# Reading a nanobody interface with a DUF934 protein

The target is a DUF934 domain-containing protein from Pontibacterium.

Target sequence: MPHILKNGSVQLDNWLMVAEEAAEPNSLTQGQLILPIEQWLKLQPDFEGLEHTPGFWLDAGQVTDEMEVVINAAPVVAIRFTSFTDGTGFSDASLVRETFGFTGELRATGALLPDQVPYLLRCGFDAIVLSEQKDLEQALQLLSLSAESYQGSVTSPRTPFHRRTQKLS

Starting nanobody, numbered sequentially along the chain: QVQLQESGGGLVQPGGSLRLSCAASGSTSDIYQMGWYRQAPGKQRELVAAILTSGVTEYADSVKGRFTISRDNAKNTVYLQMNSLKPEDTAVYYCTAGVIEDFKEYWGQGTQVTVSS

Predicted starting complex, target first:
Amino acid sequence: MPHILKNGSVQLDNWLMVAEEAAEPNSLTQGQLILPIEQWLKLQPDFEGLEHTPGFWLDAGQVTDEMEVVINAAPVVAIRFTSFTDGTGFSDASLVRETFGFTGELRATGALLPDQVPYLLRCGFDAIVLSEQKDLEQALQLLSLSAESYQGSVTSPRTPFHRRTQKLS
Amino acid sequence: QVQLQESGGGLVQPGGSLRLSCAASGSTSDIYQMGWYRQAPGKQRELVAAILTSGVTEYADSVKGRFTISRDNAKNTVYLQMNSLKPEDTAVYYCTAGVIEDFKEYWGQGTQVTVSS
């Protein structure tokens, strides 16, 4: 089972992300599924009575104002980043959290670097999928170092500022 | 293409009731959501109510408890029961349908609702 960074810790991910348009699931009762958005919309009539209502995923940059009702109806929405350098997924998160008021799980997946995790969390993602275990460990360490740096800066500034090796330059 | 035809608008006194209907025709198999927006003169369009094919509903705060959206999936028809109408509800009411293939929202031509003594 893949791992996910959620609530400040690395956890097992109980959700299965279904690949884009490869095939429809044989049964919606076979676990916690995150469907491609078009498949999710098509299968909505079949969601009644399920133990786990499916979530859906879409690519970064695809969230539009018309999706507010659909997004708020899902337990999990995943944004798949297709490039480390494209900022549209951050804008999607802001729209989903600030404008639509979504309170469910908003996860980031796809082309992500561990260094981006603190920024992803500030933008409104509360679950981050990274492909390798070492990347999850690095992300957790970066979050821990941010906490230590904040504590340190609160306790010690007096040094405007040494010194010695400082060239005026 | 999807065509939407509204009916049921009109003039009503405050406290009265109206029921709007909207029938969808054309390429209706990919409709995932139907709903109602309204626009009063000089104001922006606002969502009134929406219903998903799952049966999930959403309402604007200003109409909760007074309006009820429902649908008949077999007829691709959505209804808006409007009770306890107020002058502030006066607007053109537009039926909408969301379609999976292009995420395009289709709009009817609108039906006038006027609440006046």
């Amino acid at each position: 089972m893949p791992h996910i960074l959620k609530n400040g810790s690395v956890q097992l991910d109980n959700w299965l992300m279904v690949a884009e348009e490869a095939a429809e699931p044989n049964s919606l009762t076979q676990g916690q599924l995150i469907l491609p958005i078009e498949q999710w919309l098509k299968l909505q009539p079949d969601f009644e009575g399920l133990e786990h209502t499916p979530g859906f995923w879409l690519d970064a940059g695809q969230v539009t104002d018309e999706m507010e009702v659909v997004i708020n109806a899902a337990p999990v929405v995943a944004i798949r980043f297709t490039s480390f350098t494209d900022g549209t997924g951050f804008s999607d998160a802001s729209l989903v959290r600030e404008t639509f008021g979504f309170t469910g799980e908003l996860r980031a997946t796809g082309a992500l670097l561990p260094d981006q995790v603190p920024y992803l969390l500030r933008c409104g993602f509360d679950a981050i999928v990274l492909s390798e275990q070492k990347d999850l460990e690095q992300a957790l360490q970066l979050l821990s170092l941010s906490a230590e740096s904040y504590q340190g800066s609160v306790t010690s500034p007096r040094t405007p500022f040494h010194r010695r090796t400082q060239k005026l330059s | 293409q999807v065509q939407l035809q509204e009916s049921g608008g009109g003039l009503v006194q405050p406290g009265g009731s109206l029921r709007l209907s909207c029938a969808a025709s054309g390429s209706t198999s990919d409709i995932y959501q139907m709903g109602w927006y309204r626009q009063a003169p000089g104001k922006q369009r606002e969502l009134v109510a929406a219903i998903l094919t799952s049966g999930v509903t959403e309402y604007a705060d200003s109409v909760k408890g007074r309006f009820t959206i429902s649908r008949d999936n077999a007829k691709n028809t959505v209804y808006l029961q409007m009770n306890s109408l107020k002058p502030e509800d006066t607007a053109v009411y537009y039926c909408t349908a969301g379609v999976i293939e292009d995420f395009k929202e289709y709009w009817g031509q609108g039906t006038q609702v006027t609440v006046s003594s």

All structures here are computed, so every effect on binding is a prediction rather than a measurement.

## The CDR2 loop and the target's Gln44

With the starting nanobody as our template, what is your verdict on S54D: a help, a hindrance, or neither? A hindrance, by prediction. The binder's Ser54 sits in CDR2 and rests against Gln44, on a helix of the target. Aspartate brings more bulk and a negative charge, either of which may be awkward there, but the variant cannot be placed reliably on the target, so the cause is uncertain.

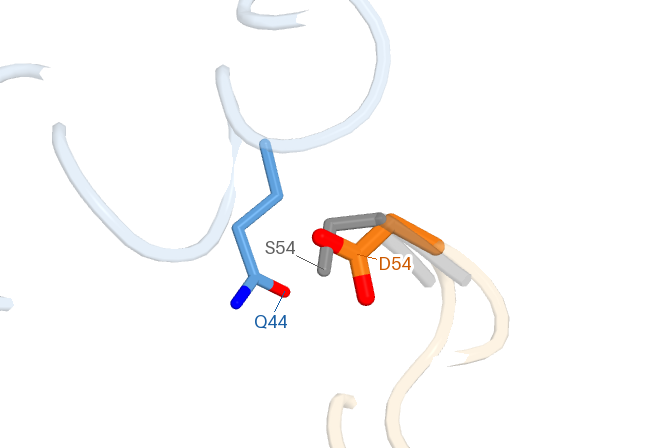
S54D beside the target's Gln44, with the old side chain in gray, the new one in orange and the target in blue. Throughout, dashed lines are the polar contacts of just the one model drawn; the discussion ignores those that don't recur across predictions.

Would you say T53S+S54R favors or disfavors binding? It is predicted to disfavor it. In the template, the binder's Thr53 hydrogen-bonds to the target's Gln44 and leans on its Pro45. This variant removes threonine's methyl group and puts a long, charged arginine next door. No dependable binding geometry emerges, and we cannot divide the blame between the mutations.

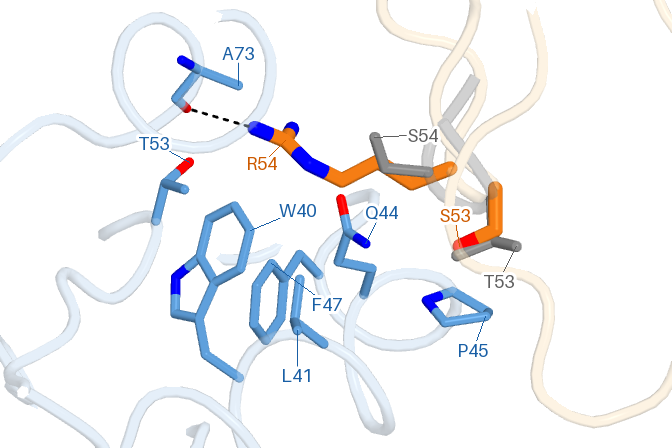
T53S+S54R, with target residues including Leu41, Gln44 and Pro45.

Does T53Y leave the target bound more firmly than the template does? No, less firmly, according to the prediction. Tyrosine keeps a hydroxyl but carries it at the far end of a ring, probably too far out to reproduce threonine's bond to the target's Gln44. That remains an inference, since the new contacts cannot be trusted. The starting design is still our template.

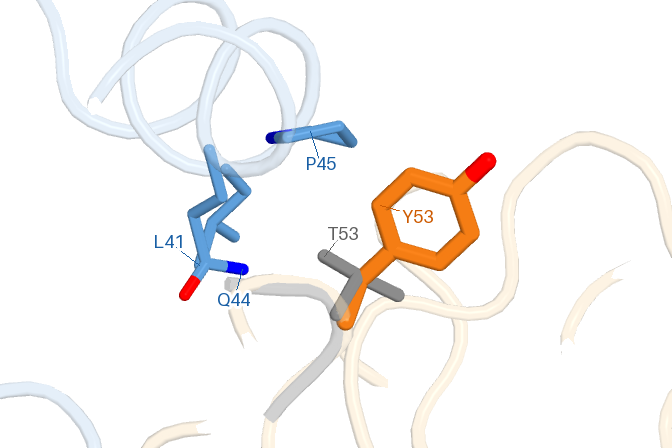
T53Y laid onto the template's pose, near the target's Leu41, Gln44 and Pro45.

## CDR3 and CDR2 against the target's helices

Is D102G+F103L, in CDR3, a help, a hindrance, or neither? A predicted help, and this variant becomes the template. The binder's Asp102 has no steady contact, while the glycine replacing it just grazes the target's Glu38. Phe103 lies against the target's Ile37, Glu38, Leu41 and Met67, and the smaller leucine keeps only Ile37 and Met67.

Elsewhere, the binder's Gln33 gains a hydrogen bond to the backbone of the target's Glu66, and Ser54 gains backbone and side-chain hydrogen bonds with the target's Gln44, although Thr53 leaves the target's Pro45. Perhaps a slimmer, less acidic CDR3 lets the other loops settle more closely. This variant alone cannot tell us which mutation matters.

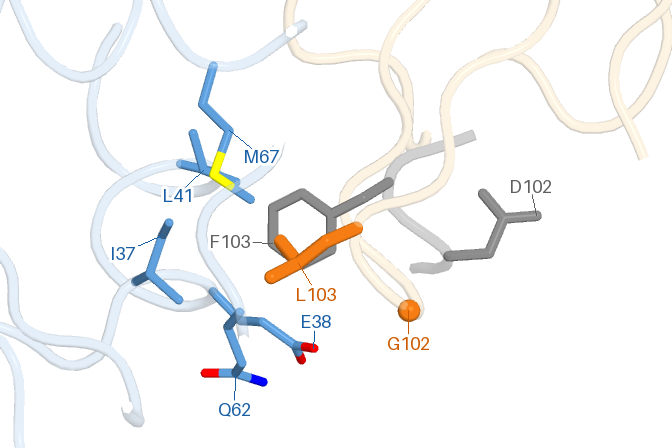
D102G+F103L, with the target's Ile37, Glu38, Leu41, Gln62 and Met67.

Back in CDR2, does S54L favor or disfavor binding? It strongly disfavors it in the prediction. The binder's Ser54 now both touches and hydrogen-bonds to the target's Gln44. Leucine has no hydroxyl to offer and needs more room, and the variant finds no convincing position on the target. Together with the aspartate result, this suggests a site suited to a small, neutral, polar side chain.

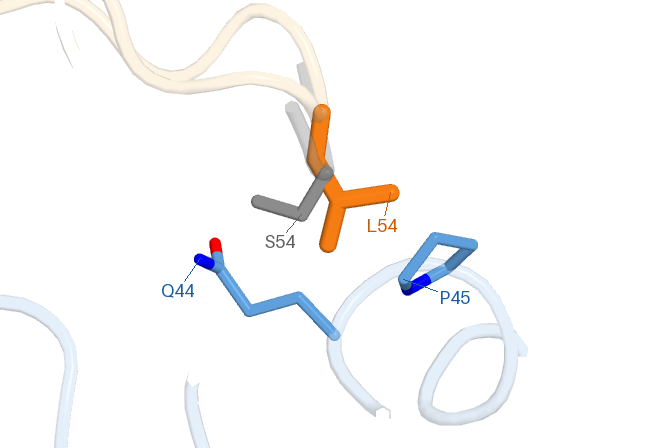
S54L beside the target's Gln44 and Pro45.

Do you expect L52F to hold the target more firmly than the template does? No, the computed hold is less firm. The binder's Leu52, also in CDR2, meets the target's Gln44 and Val69, and phenylalanine extends that reach to Val70 and Ala73. Some packing appears elsewhere too, but the binder's Gln33 loses its bond to the target's Glu66, and Ser54 loses its packing and backbone hydrogen bond with the target's Gln44. The added surface apparently does not repay those losses.

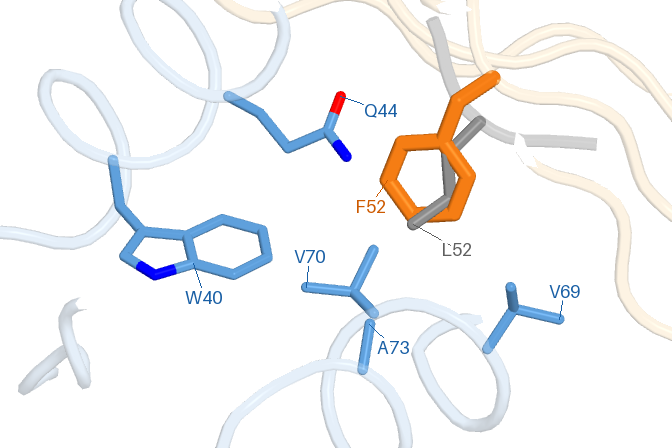
L52F among the target's Trp40, Gln44, Val69, Val70 and Ala73.

What about I100L: help, hindrance, or neither? A large hindrance to predicted binding. The binder's Ile100, in CDR3, nestles against Glu38, Leu41 and Lys42 on one face of a target helix. Leucine has the same atoms but branches one carbon farther from the backbone, and with it no reliable complex is obtained. The exact shape probably matters here, beyond simply being hydrophobic.

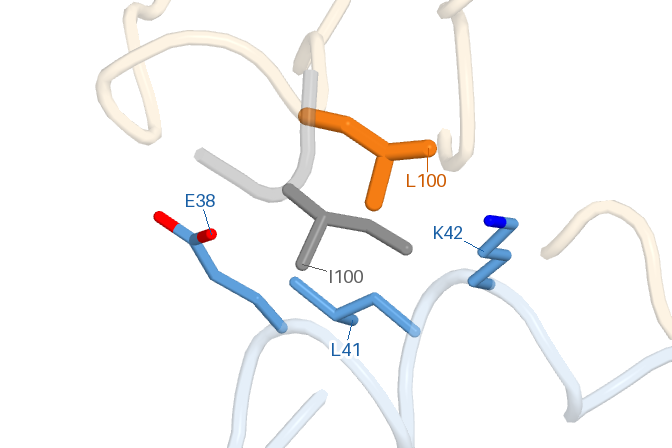
I100L with the target's Glu38, Leu41 and Lys42.

## Around the target's Leu41, Val69 and Val70

Does Y32L+L103F work for binding or against it? Heavily against it, the prediction says. The binder's Tyr32, in CDR1, covers the target's Leu41 and Val70, while Leu103 meets the target's Ile37 and Met67. The variant removes a ring from the first site and restores one at the second. Its placement is too uncertain to read, and either mutation could be responsible.

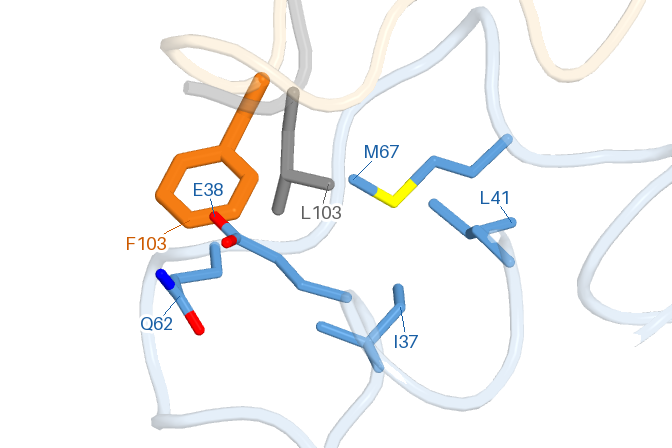
The L103F mutation laid onto the template's pose, with the target's Ile37, Glu38, Leu41, Gln62 and Met67.

Is the target bound more firmly with L52M+V56W, both in CDR2? No, about as firmly by prediction, so the template stays. Methionine preserves leucine's contacts with the target's Gln44 and Val69. The binder's Val56 only brushes the target's Ala73, whereas tryptophan spreads over Val69, Asn72 and Ala73. The binder's Gln33 and Leu47 also come to rest on that Val69, but Gln33 gives up its bond to the target's Glu66. Gains and losses may simply cancel.

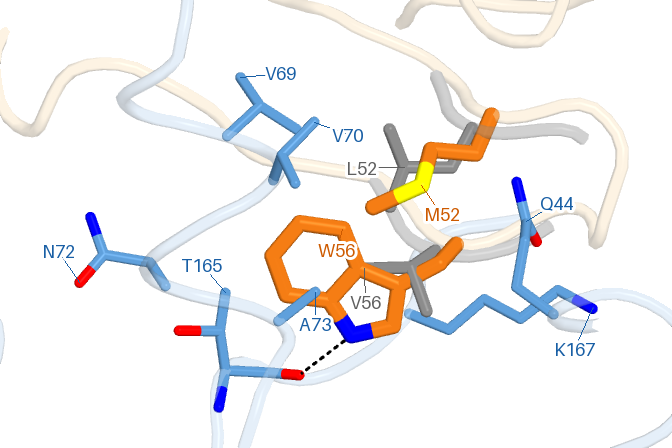
L52M+V56W, with target residues including Gln44, Val69, Asn72 and Ala73.

How would you judge Y32D: a help, a hindrance, or neither? A severe hindrance, as computed. A short, charged side chain replaces the ring lying over the target's Leu41 and Val70. We have no trustworthy structure of the result, but aspartate would cover little of that hydrophobic patch, and taking its charge out of water is likely to be costly.

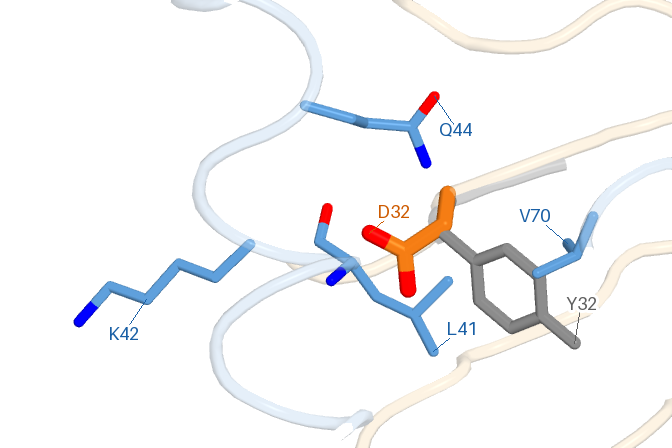
Y32D laid onto the template's pose, near the target's Leu41, Lys42, Gln44 and Val70.

## Around the target's Glu66 and Met67

Does E105S, in CDR3, favor or disfavor binding? It is predicted to favor it, and we carry it forward. Glutamate and serine both touch Glu66, in a loop of the target, and no other contact changes. The likely explanation is electrostatic: the binder's Glu105 sets one negative charge beside another, and neutral serine removes the repulsion.

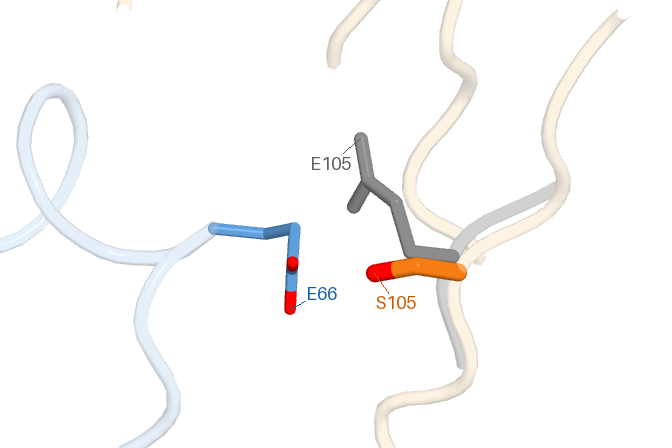
E105S beside the target's Glu66.

At the same position, does S105I give a firmer hold than this new template? Yes, the predicted hold is firmer, and Ile105 joins the template. Isoleucine still touches the target's Glu66, and its larger, branched side chain may cover the carbon portion of that glutamate better. Across the interface, the binder's Glu58 also gains a hydrogen bond to the target's Asn72.

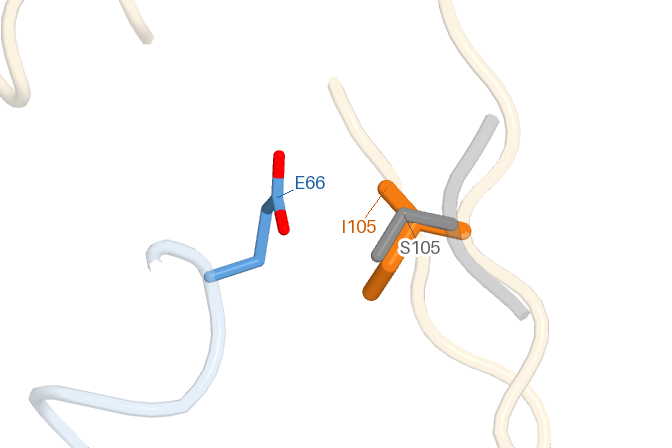
S105I beside the target's Glu66.

Would you call G102S+L103Y a help, a hindrance, or neither? A major hindrance, by prediction. In the current template, the binder's Gly102 makes a backbone hydrogen bond with the target's Glu38, whereas serine keeps no steady contact. Tyrosine at binder position 103 retains the target's Ile37 and picks up Glu38 and Leu41, but leaves Met67. The hydrogen bonds from the binder's Gln33 and Ser54 disappear as well. A bulkier loop may shift the whole nanobody, though neither mutation is isolated here.

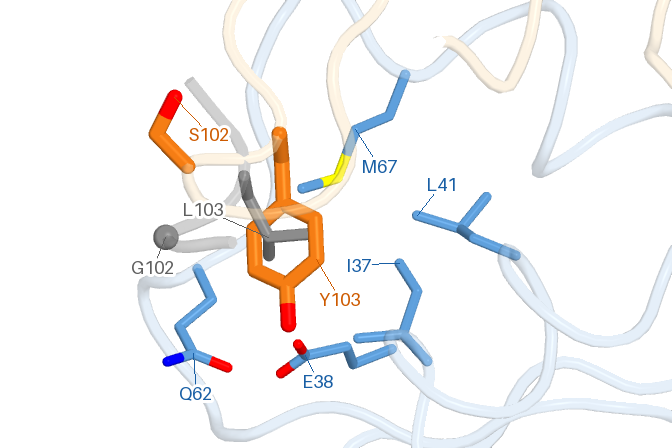
G102S+L103Y, with the target's Ile37, Glu38, Leu41, Gln62 and Met67.

Is binding favored or disfavored by I105A? It is predicted to be sharply disfavored. Alanine, like isoleucine, touches the target's Glu66, but the binder's Thr53 loses its hydrogen bond to the target's Gln44. A lone methyl group presumably offers less support than isoleucine, although the contacts do not fully explain so large a drop.

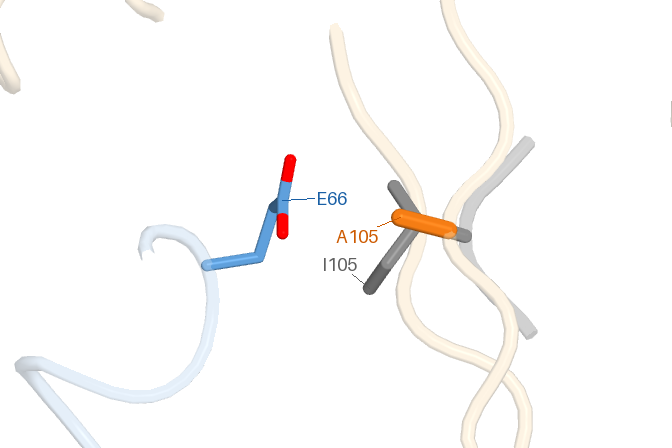
I105A beside the target's Glu66.

Does Q33N, in CDR1, leave the target more firmly bound? No, far less firmly in the prediction. The binder's Gln33 hydrogen-bonds to the backbone of the target's Glu66. Asparagine has the same amide on an arm one carbon shorter, and it merely skims the target's Glu66 and Val69. The bond from the binder's Glu58 to the target's Asn72 goes too. Reach appears to be what is missing.

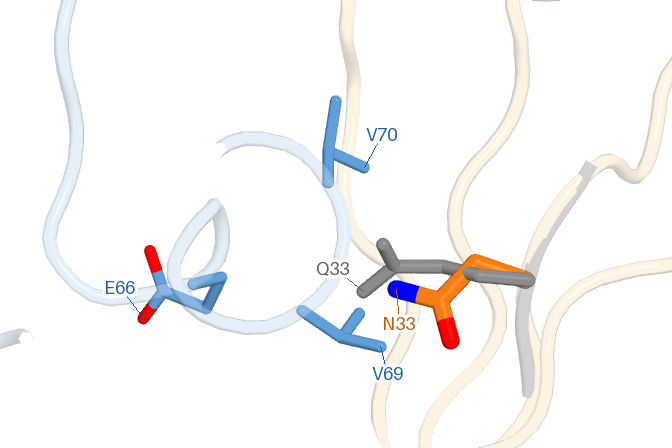
Q33N with the target's Glu66, Val69 and Val70.

What is your verdict on L103F by itself: help, hindrance, or neither? A large predicted hindrance, so leucine stays. Phenylalanine keeps the target's Ile37 and Met67 and adds Glu38 and Leu41, while the binder's Leu52 gains the target's Val70. Yet the binder's Gln33 and Glu58 lose their hydrogen bonds, and Ser54 loses its backbone bond. With this position isolated, we can infer that leucine matters in its own right, perhaps because a ring holds the other loops out of alignment.

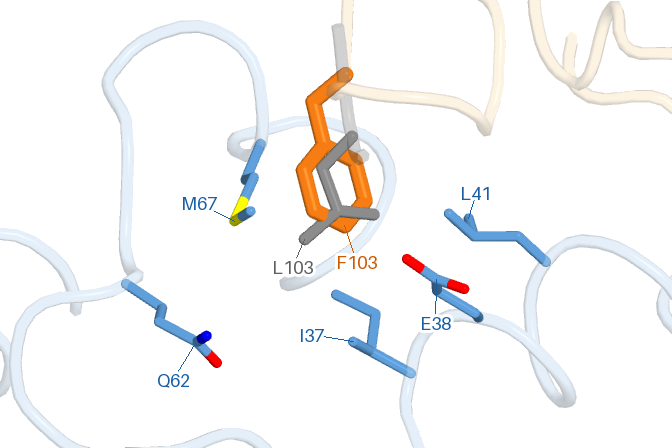
L103F with the target's Ile37, Glu38, Leu41, Gln62 and Met67.

## The interface as a whole

The best design of the series carries D102G+F103L+E105I. It is predicted to bind far better than the start, with moderate confidence in the modeled interface.

Final sequence: QVQLQESGGGLVQPGGSLRLSCAASGSTSDIYQMGWYRQAPGKQRELVAAILTSGVTEYADSVKGRFTISRDNAKNTVYLQMNSLKPEDTAVYYCTAGVIEGLKIYWGQGTQVTVSS

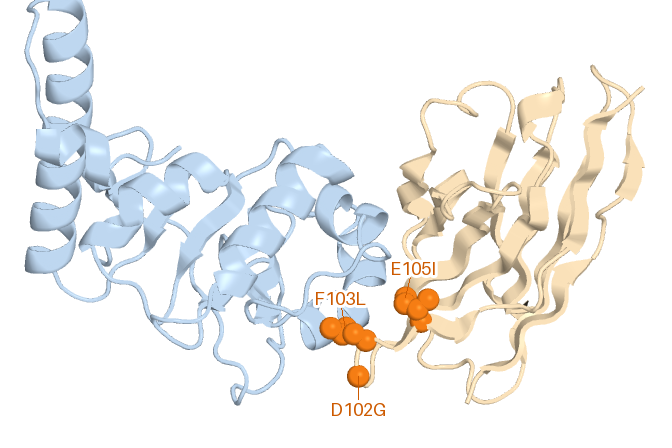
The final complex, with the target in pale blue, the binder in pale orange and the side chains that differ from the start as orange spheres.

So what does this target want from a binder? The predictions favor closely fitted hydrophobic side chains: Tyr32 over the target's Leu41 and Val70, Ile100 along the helix bearing that Leu41, Leu103 against the target's Ile37 and Met67, and leucine or methionine at binder position 52 beside the target's Val69. They also favor a set of hydrogen bonds, from the small Thr53 and Ser54 to the target's Gln44 and from the longer Gln33 to the backbone of the target's Glu66. Beside that glutamate, binder position 105 does best with uncharged, branched isoleucine. The binder's Gly102 fits this arrangement, though it is never tested alone.

The predictions argue against acidic side chains at binder positions 32, 54 and 105, rings at 52, 53 and 103, and added bulk at 54. Even the conservative I100L and Q33N fare badly. Above all, they favor keeping the hydrogen bonds to the target's Gln44 and Glu66 over trading them for extra packing.